Designing a minibinder for a VOC family protein

The binder covers a stretch of β-sheet, an adjoining loop and a short helix on the target, a VOC family protein from Actinomycetes. This surface mixes hydrophobic side chains with exposed backbone and several charged groups.

Target sequence: MSDRRVLDHVGMNVPDLEEAVAFFSAHFAAKEVFRLPRIDGGTQRLGAPDDAAFALVMLDIGGARVELIQWWSAGATGEAPPRADLPGGTHLGIEVDDVPGTLAALESVPGVGVVGRPVTFAEGPTPGMTNAFVTTPWGCLIELLSWGQPQQS

Starting binder, 71 residues: MSDDIFASEAERERFLADLAAARAIEEQMKANGYGVNKREILGYLLFMVGDMENADEIEEEAKKFVADLDR

At the outset, the binder's first helix lies against target F34 and L36, while its second reaches target I39, R45, L46, F54 and L56. Nothing here is measured: the structures are computed, and every effect on binding comes from a prediction model's assessment of the interface. Each step changes the parent, meaning the best design so far, and is compared with it. All changes are in the binder.

1. What comes of D4→L + R39→S + D51→P? Binder D4, in a loop, has no lasting contact with the target. In the second helix, R39 sits near the like charge of target R4, and D51 grazes target G42. Together the changes are predicted to be harmless, and the parent stays. L4 and S39 make no regular contact, while P51 still grazes G42. Removing the possible repulsion brings no net gain, though opposing effects could be hidden in the combination.

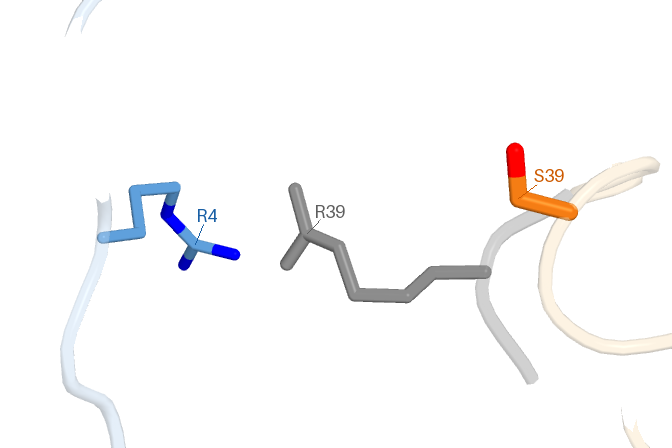
R39→S beside target R4, with the old side chain gray, the new one orange and target residues blue, as in all the close-ups. Here and below, any dashes link polar atoms that lie close in one sampled model; the text follows the consensus of the predictions, so the two can differ.

2. How does Q28→S fare? In the binder's first helix, Q28 rests on target F34 and hydrogen-bonds to the backbone of target R35. The variant ranks lower and is set aside. The model cannot place it confidently, so its contacts are unknown. Serine is shorter than glutamine and may hold this strand less well in the present parent.

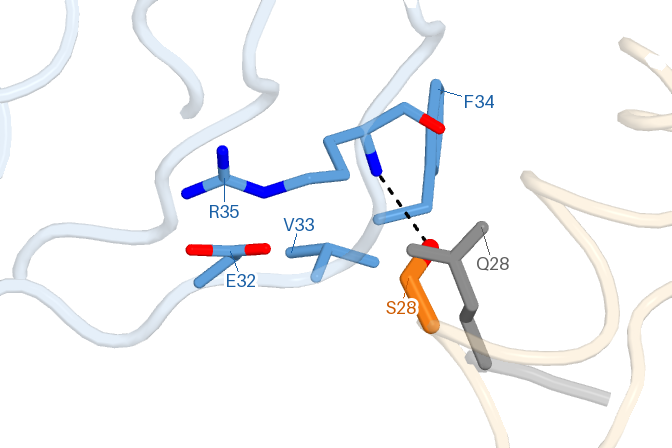
Q28→S with target E32, V33, F34 and R35.

3. What does D18→Y do? Binder D18 lies in the first helix and has no consistent partner on the target. Predicted affinity rises sharply, and this design becomes the parent. Y18 packs against target I39, and binder D51 gains a hydrogen bond to the backbone of target G42. The longer side chain probably reaches a loop that aspartate could not, helping to secure this end of the interface.

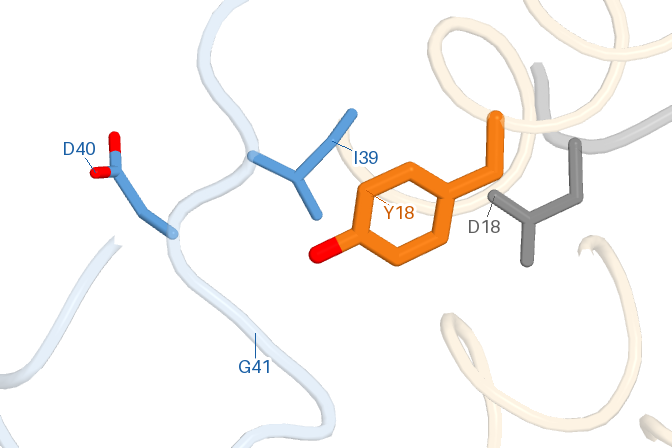
D18→Y with target I39, D40 and G41.

4. What is the effect of I25→V? Binder I25, in the first helix, sits against target F34 and L36. The modelled interaction is about as strong as before, so the parent is retained. V25 keeps F34 but loses L36, while binder A21 picks up target P37. Valine preserves the branched, hydrophobic character, and the new contact may offset its shorter reach.

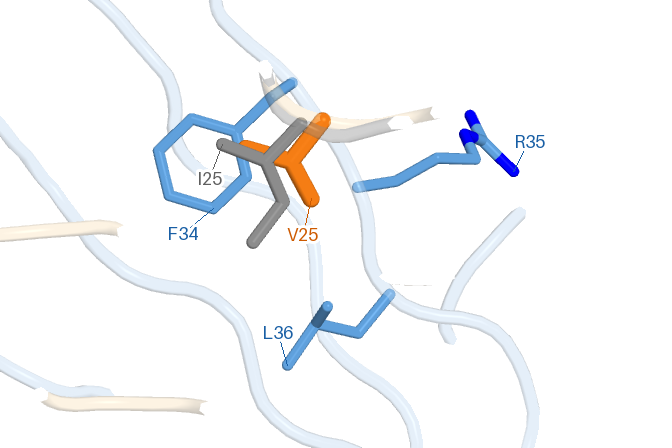
I25→V with target F34, R35 and L36.

5. How does the design respond to E59→L? Binder E59 belongs to the third helix and makes no sustained contact with the target. The change is predicted to be harmful and is dropped. L59 makes no such contact either, so the contacts do not explain the loss. Replacing a charge with a hydrophobic group might affect the binder's own fold.

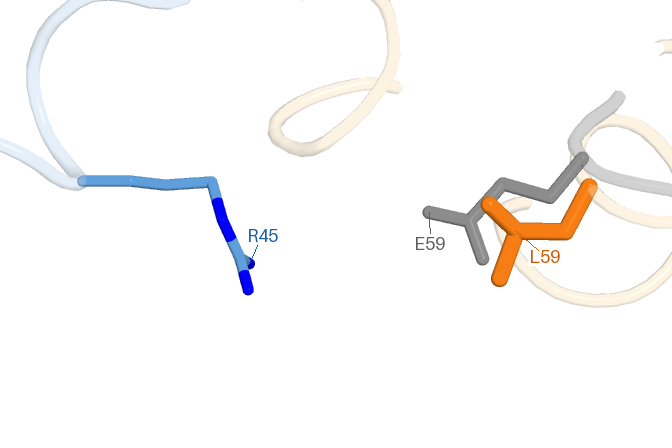
E59→L with target R45.

6. What happens with I25→W? The parent's isoleucine, in the first helix, touches target F34 and L36. The modelled interface deteriorates badly, and isoleucine stays. No reliable bound arrangement emerges. Since valine is tolerated here, a likely reading is that the space accepts a compact hydrophobic group but cannot hold tryptophan's double ring.

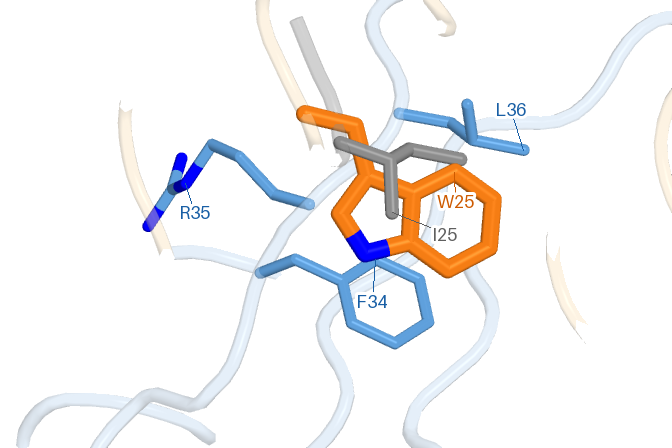
I25→W laid onto the parent's pose, with target F34, R35 and L36.

7. Where does G35→P lead? Binder G35 lies in the loop between the first two helices, without a persistent target contact. This variant ranks higher and takes over as the parent. P35 also stays clear of the target, so no direct contact accounts for the gain. Proline restricts the backbone far more than glycine does and may steady the loop in a useful shape.

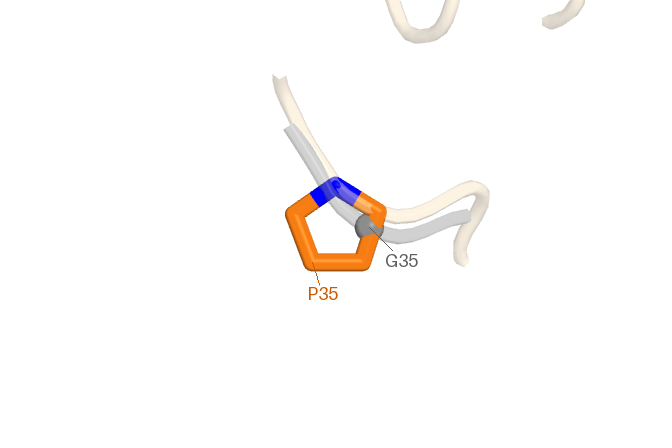
G35→P, with no target residue close enough to be drawn.

8. What follows from Y18→G + I25→E + D51→E? In this parent, binder Y18 leans on target I39 and hydrogen-bonds to the backbone of target G41. I25 meets target F34 and L36, and D51 bonds to the backbone of target G42. Predicted affinity falls steeply, and the set is discarded. The binder's placement becomes uncertain. Losing the side chain at 18, putting a charge against a hydrophobic patch and lengthening residue 51 could each contribute, but this step cannot separate them.

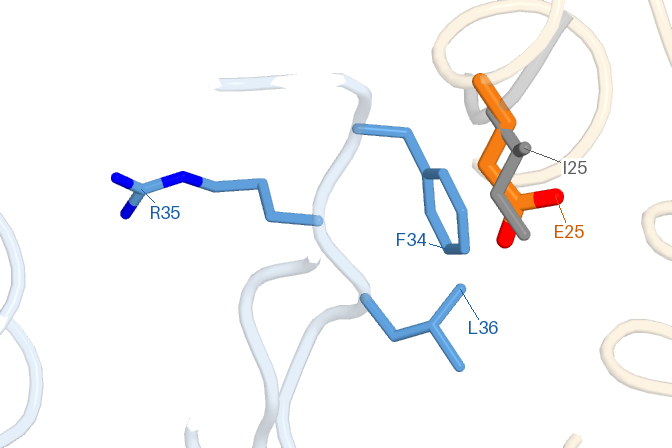
I25→E with target F34, R35 and L36.

9. What does F47→Q bring? From the binder's second helix, F47 contacts target G42, R45, L46 and F54. The ranking is essentially unchanged, and the parent keeps its phenylalanine. Q47 touches only target L46. Despite its broad footprint, the ring seems dispensable while the rest of the interface is intact.

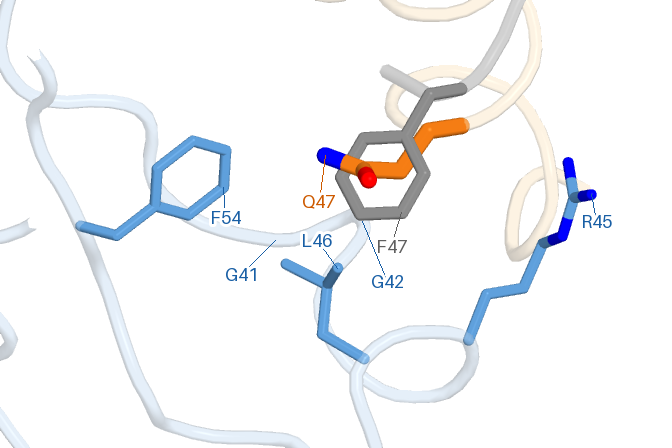
F47→Q with target G41, G42, R45, L46 and F54.

10. How does Y18→R compare? Binder Y18 lies against target I39 and bonds to the backbone of target G41. The swap is predicted to be harmless, with no gain, so tyrosine remains. R18 gives up the I39 packing and hydrogen-bonds to the backbone of target D40. Meanwhile, target L36 loses binder Y44 and gains binder M48. A long side chain with a hydrogen-bond donor at its tip can apparently hold this loop without being aromatic.

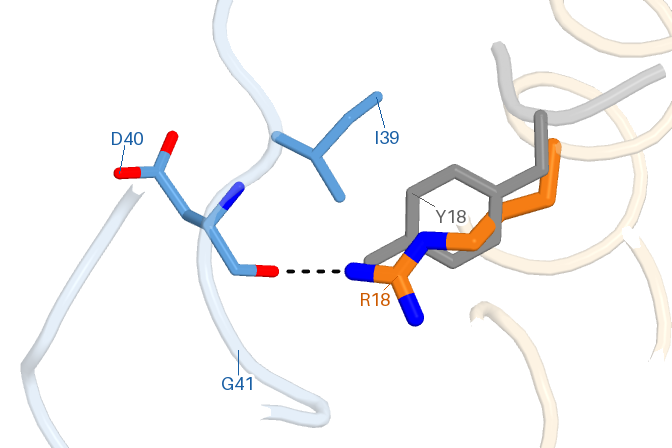
Y18→R with target I39, D40 and G41.

11. What results from Y44→M? Binder Y44, in the second helix, covers target F34, L36 and L56 and hydrogen-bonds to target E67. Predicted affinity holds about level, and the parent is unchanged. M44 retains F34 and L56, and binder M48 takes up the contact with L36. The bond to E67 is gone, suggesting that hydrophobic coverage is enough at this position.

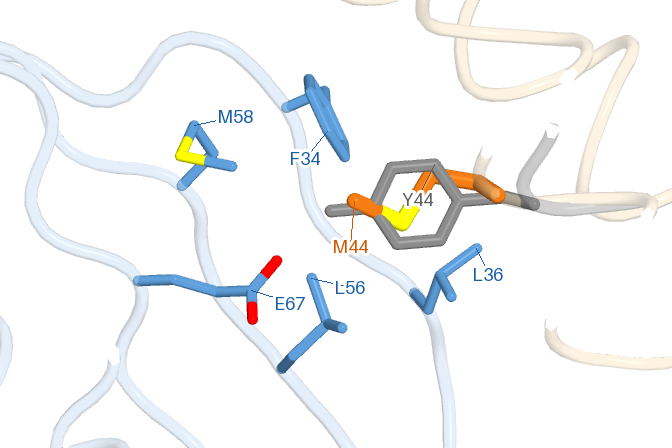
Y44→M with target F34, L36, L56, M58 and E67.

12. What is the outcome of Y18→T + N32→Y + Y34→F? Binder Y18 engages target I39 and G41. N32, at the end of the first helix, hydrogen-bonds to the backbone of target E32 and V33. Binder Y34, in the following loop, touches target V33 and D60 and bonds to D60. The modelled interaction gets much weaker, and none of these changes is kept. The model finds no convincing way to seat the binder. Threonine has less reach, tyrosine lacks asparagine's amide and phenylalanine has no hydroxyl, so several contacts may be lost at once, with no single change clearly responsible.

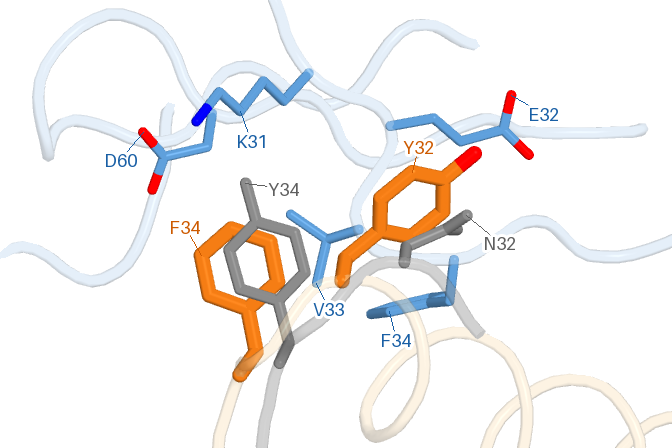
Y34→F + N32→Y with target K31, E32, V33, F34 and D60.

13. How about R14→M + I25→F + Y34→H? In the first helix, binder R14 only brushes target G41, while I25 rests on target F34 and L36. Binder Y34 contacts target V33 and D60. The variant ranks far lower and is not carried forward. Its position on the target is too uncertain to read contacts from. Crowding by a ring at 25 would agree with the tryptophan result, although the other changes may share the blame.

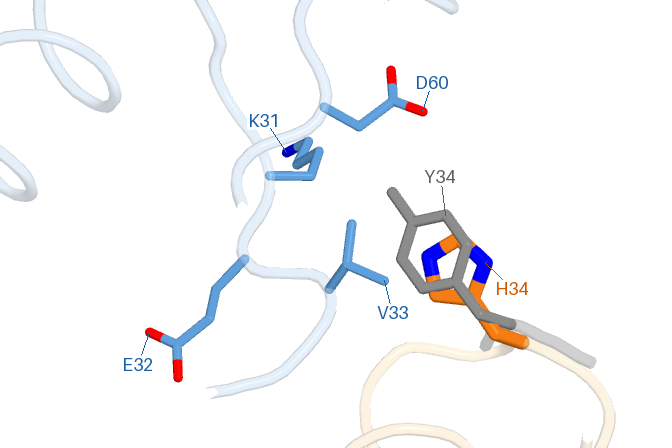
Y34→H with target K31, E32, V33 and D60.

14. What comes of Q28→S + M48→L + M52→L? Binder Q28 touches target F34 and bonds to the backbone of target R35. M48, in the second helix, meets target I39, and M52, in the next loop, has no regular partner. The modelled interface improves, and this design is the new parent. S28 keeps glutamine's contacts, L48 reaches target F54 as well as I39, and L52 stays off the target. Binder A24 now packs against target P37, N32 against target E32, and D51 gains a bond to the backbone of target T43. Binder Y34 lets go of target D60, and Y44 of target L36. The binder seems to settle differently, but no one change can take the credit. Q28→S alone ranks lower in step 2, so its effect probably depends on the surrounding sequence.

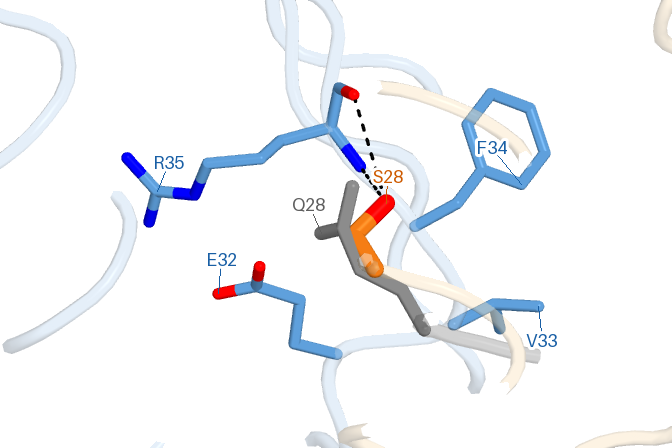
Q28→S with target E32, V33, F34 and R35.

15. What happens with N32→R + L48→M + D51→S? Binder N32 nestles against target E32 and V33 and bonds to their backbone. L48 touches target I39 and F54, while D51 bonds to the backbone of target G42, T43 and Q44. The combination is predicted to be very harmful, and the parent stands. No trustworthy complex is obtained. Methionine serves at 48 in earlier parents, so disrupted backbone bonds at 32 or 51 are the likelier cause, though neither change is tested alone.

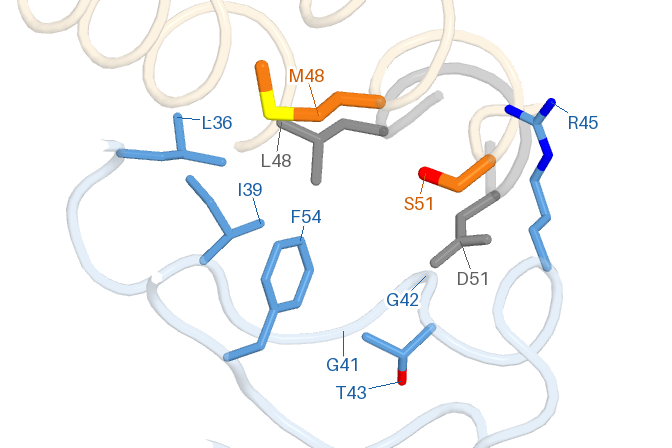
D51→S + L48→M with target L36, I39, G41, G42, T43, R45 and F54.

16. What does Y18→H do? Binder Y18 now lies on target I39 and bonds to the backbone of target D40. Predicted affinity falls a long way, so tyrosine is retained. H18 only skims I39 and lacks the backbone bond. Binder F47 also loses target G42 and F54, and L48 loses F54. Histidine is shorter than tyrosine or arginine and probably cannot secure the loop, which loosens the neighbouring packing.

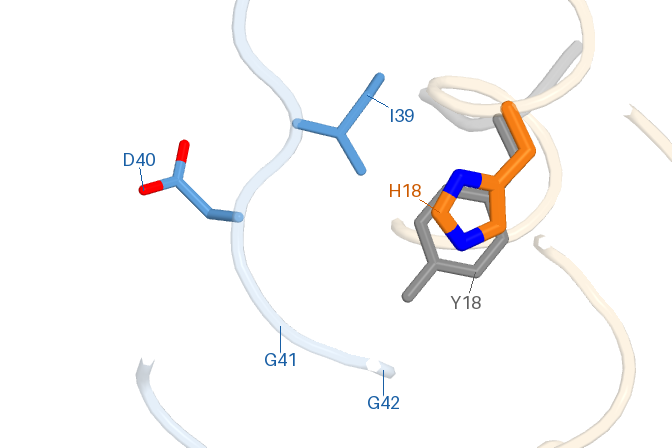
Y18→H with target I39, D40, G41 and G42.

17. How does L46→Y fare? Binder L46, in the second helix, has only a glancing contact with target R45. The modelled interaction gets weaker, and leucine stays. Y46 makes the same faint contact, so the interface offers no clear explanation. The larger ring may disturb packing within the binder.

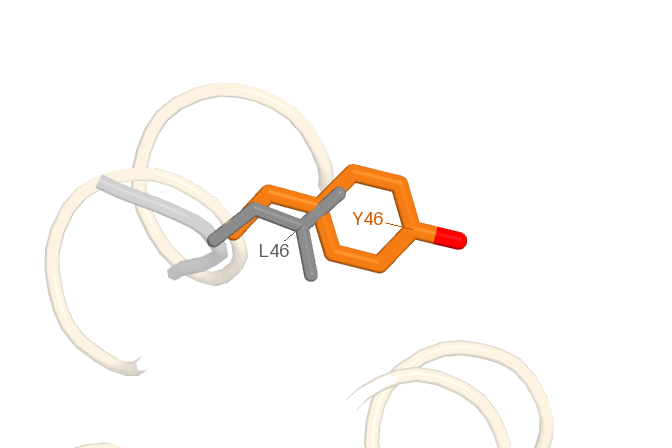
L46→Y, with no target residue close enough to be drawn.

The best design overall comes from step 14 and carries D18→Y + Q28→S + G35→P + M48→L + M52→L. It ranks far higher than the starting binder, and its interface is predicted with confidence.

Final binder: MSDDIFASEAERERFLAYLAAARAIEESMKANGYPVNKREILGYLLFLVGDLENADEIEEEAKKFVADLDR

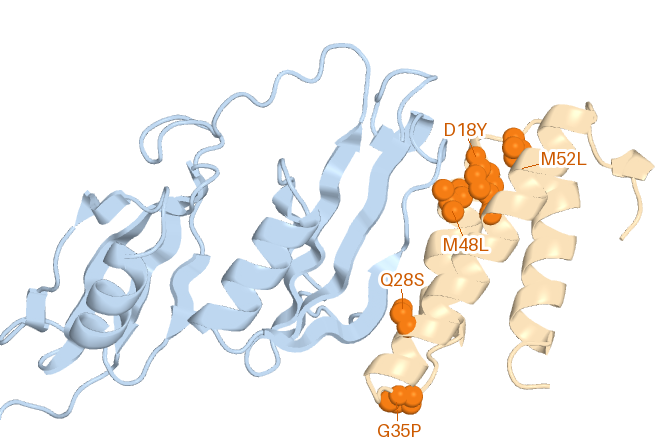
The whole final complex, with the target pale blue, the binder pale orange and the side chains that differ from the start as orange spheres.

The predictions favor a binder that covers the hydrophobic patch around target F34 and also holds the loop at target I39 to G42. Binder position 18 needs a long side chain able to hydrogen-bond to the loop's backbone: tyrosine and arginine serve, whereas aspartate and histidine rank far lower. Position 25 suits a compact hydrophobic residue, isoleucine or valine, against target F34. Position 44 accepts tyrosine or methionine over target F34 and L56. Leucine at 48 fits against target I39 and F54, while 47 tolerates glutamine in place of phenylalanine.

In the best model, small polar side chains bond to exposed target backbone: binder S28 to R35, N32 to E32 and V33, and D51 to G42, T43 and Q44. These look worth keeping, although their individual contributions are unresolved. Proline is favored in the binder's loop at 35. The predictions argue against large rings at 25, short side chains at 18, and replacing N32 and D51 together. They also disfavor tyrosine at 46 and leucine at 59, positions that matter despite having little or no contact with the target.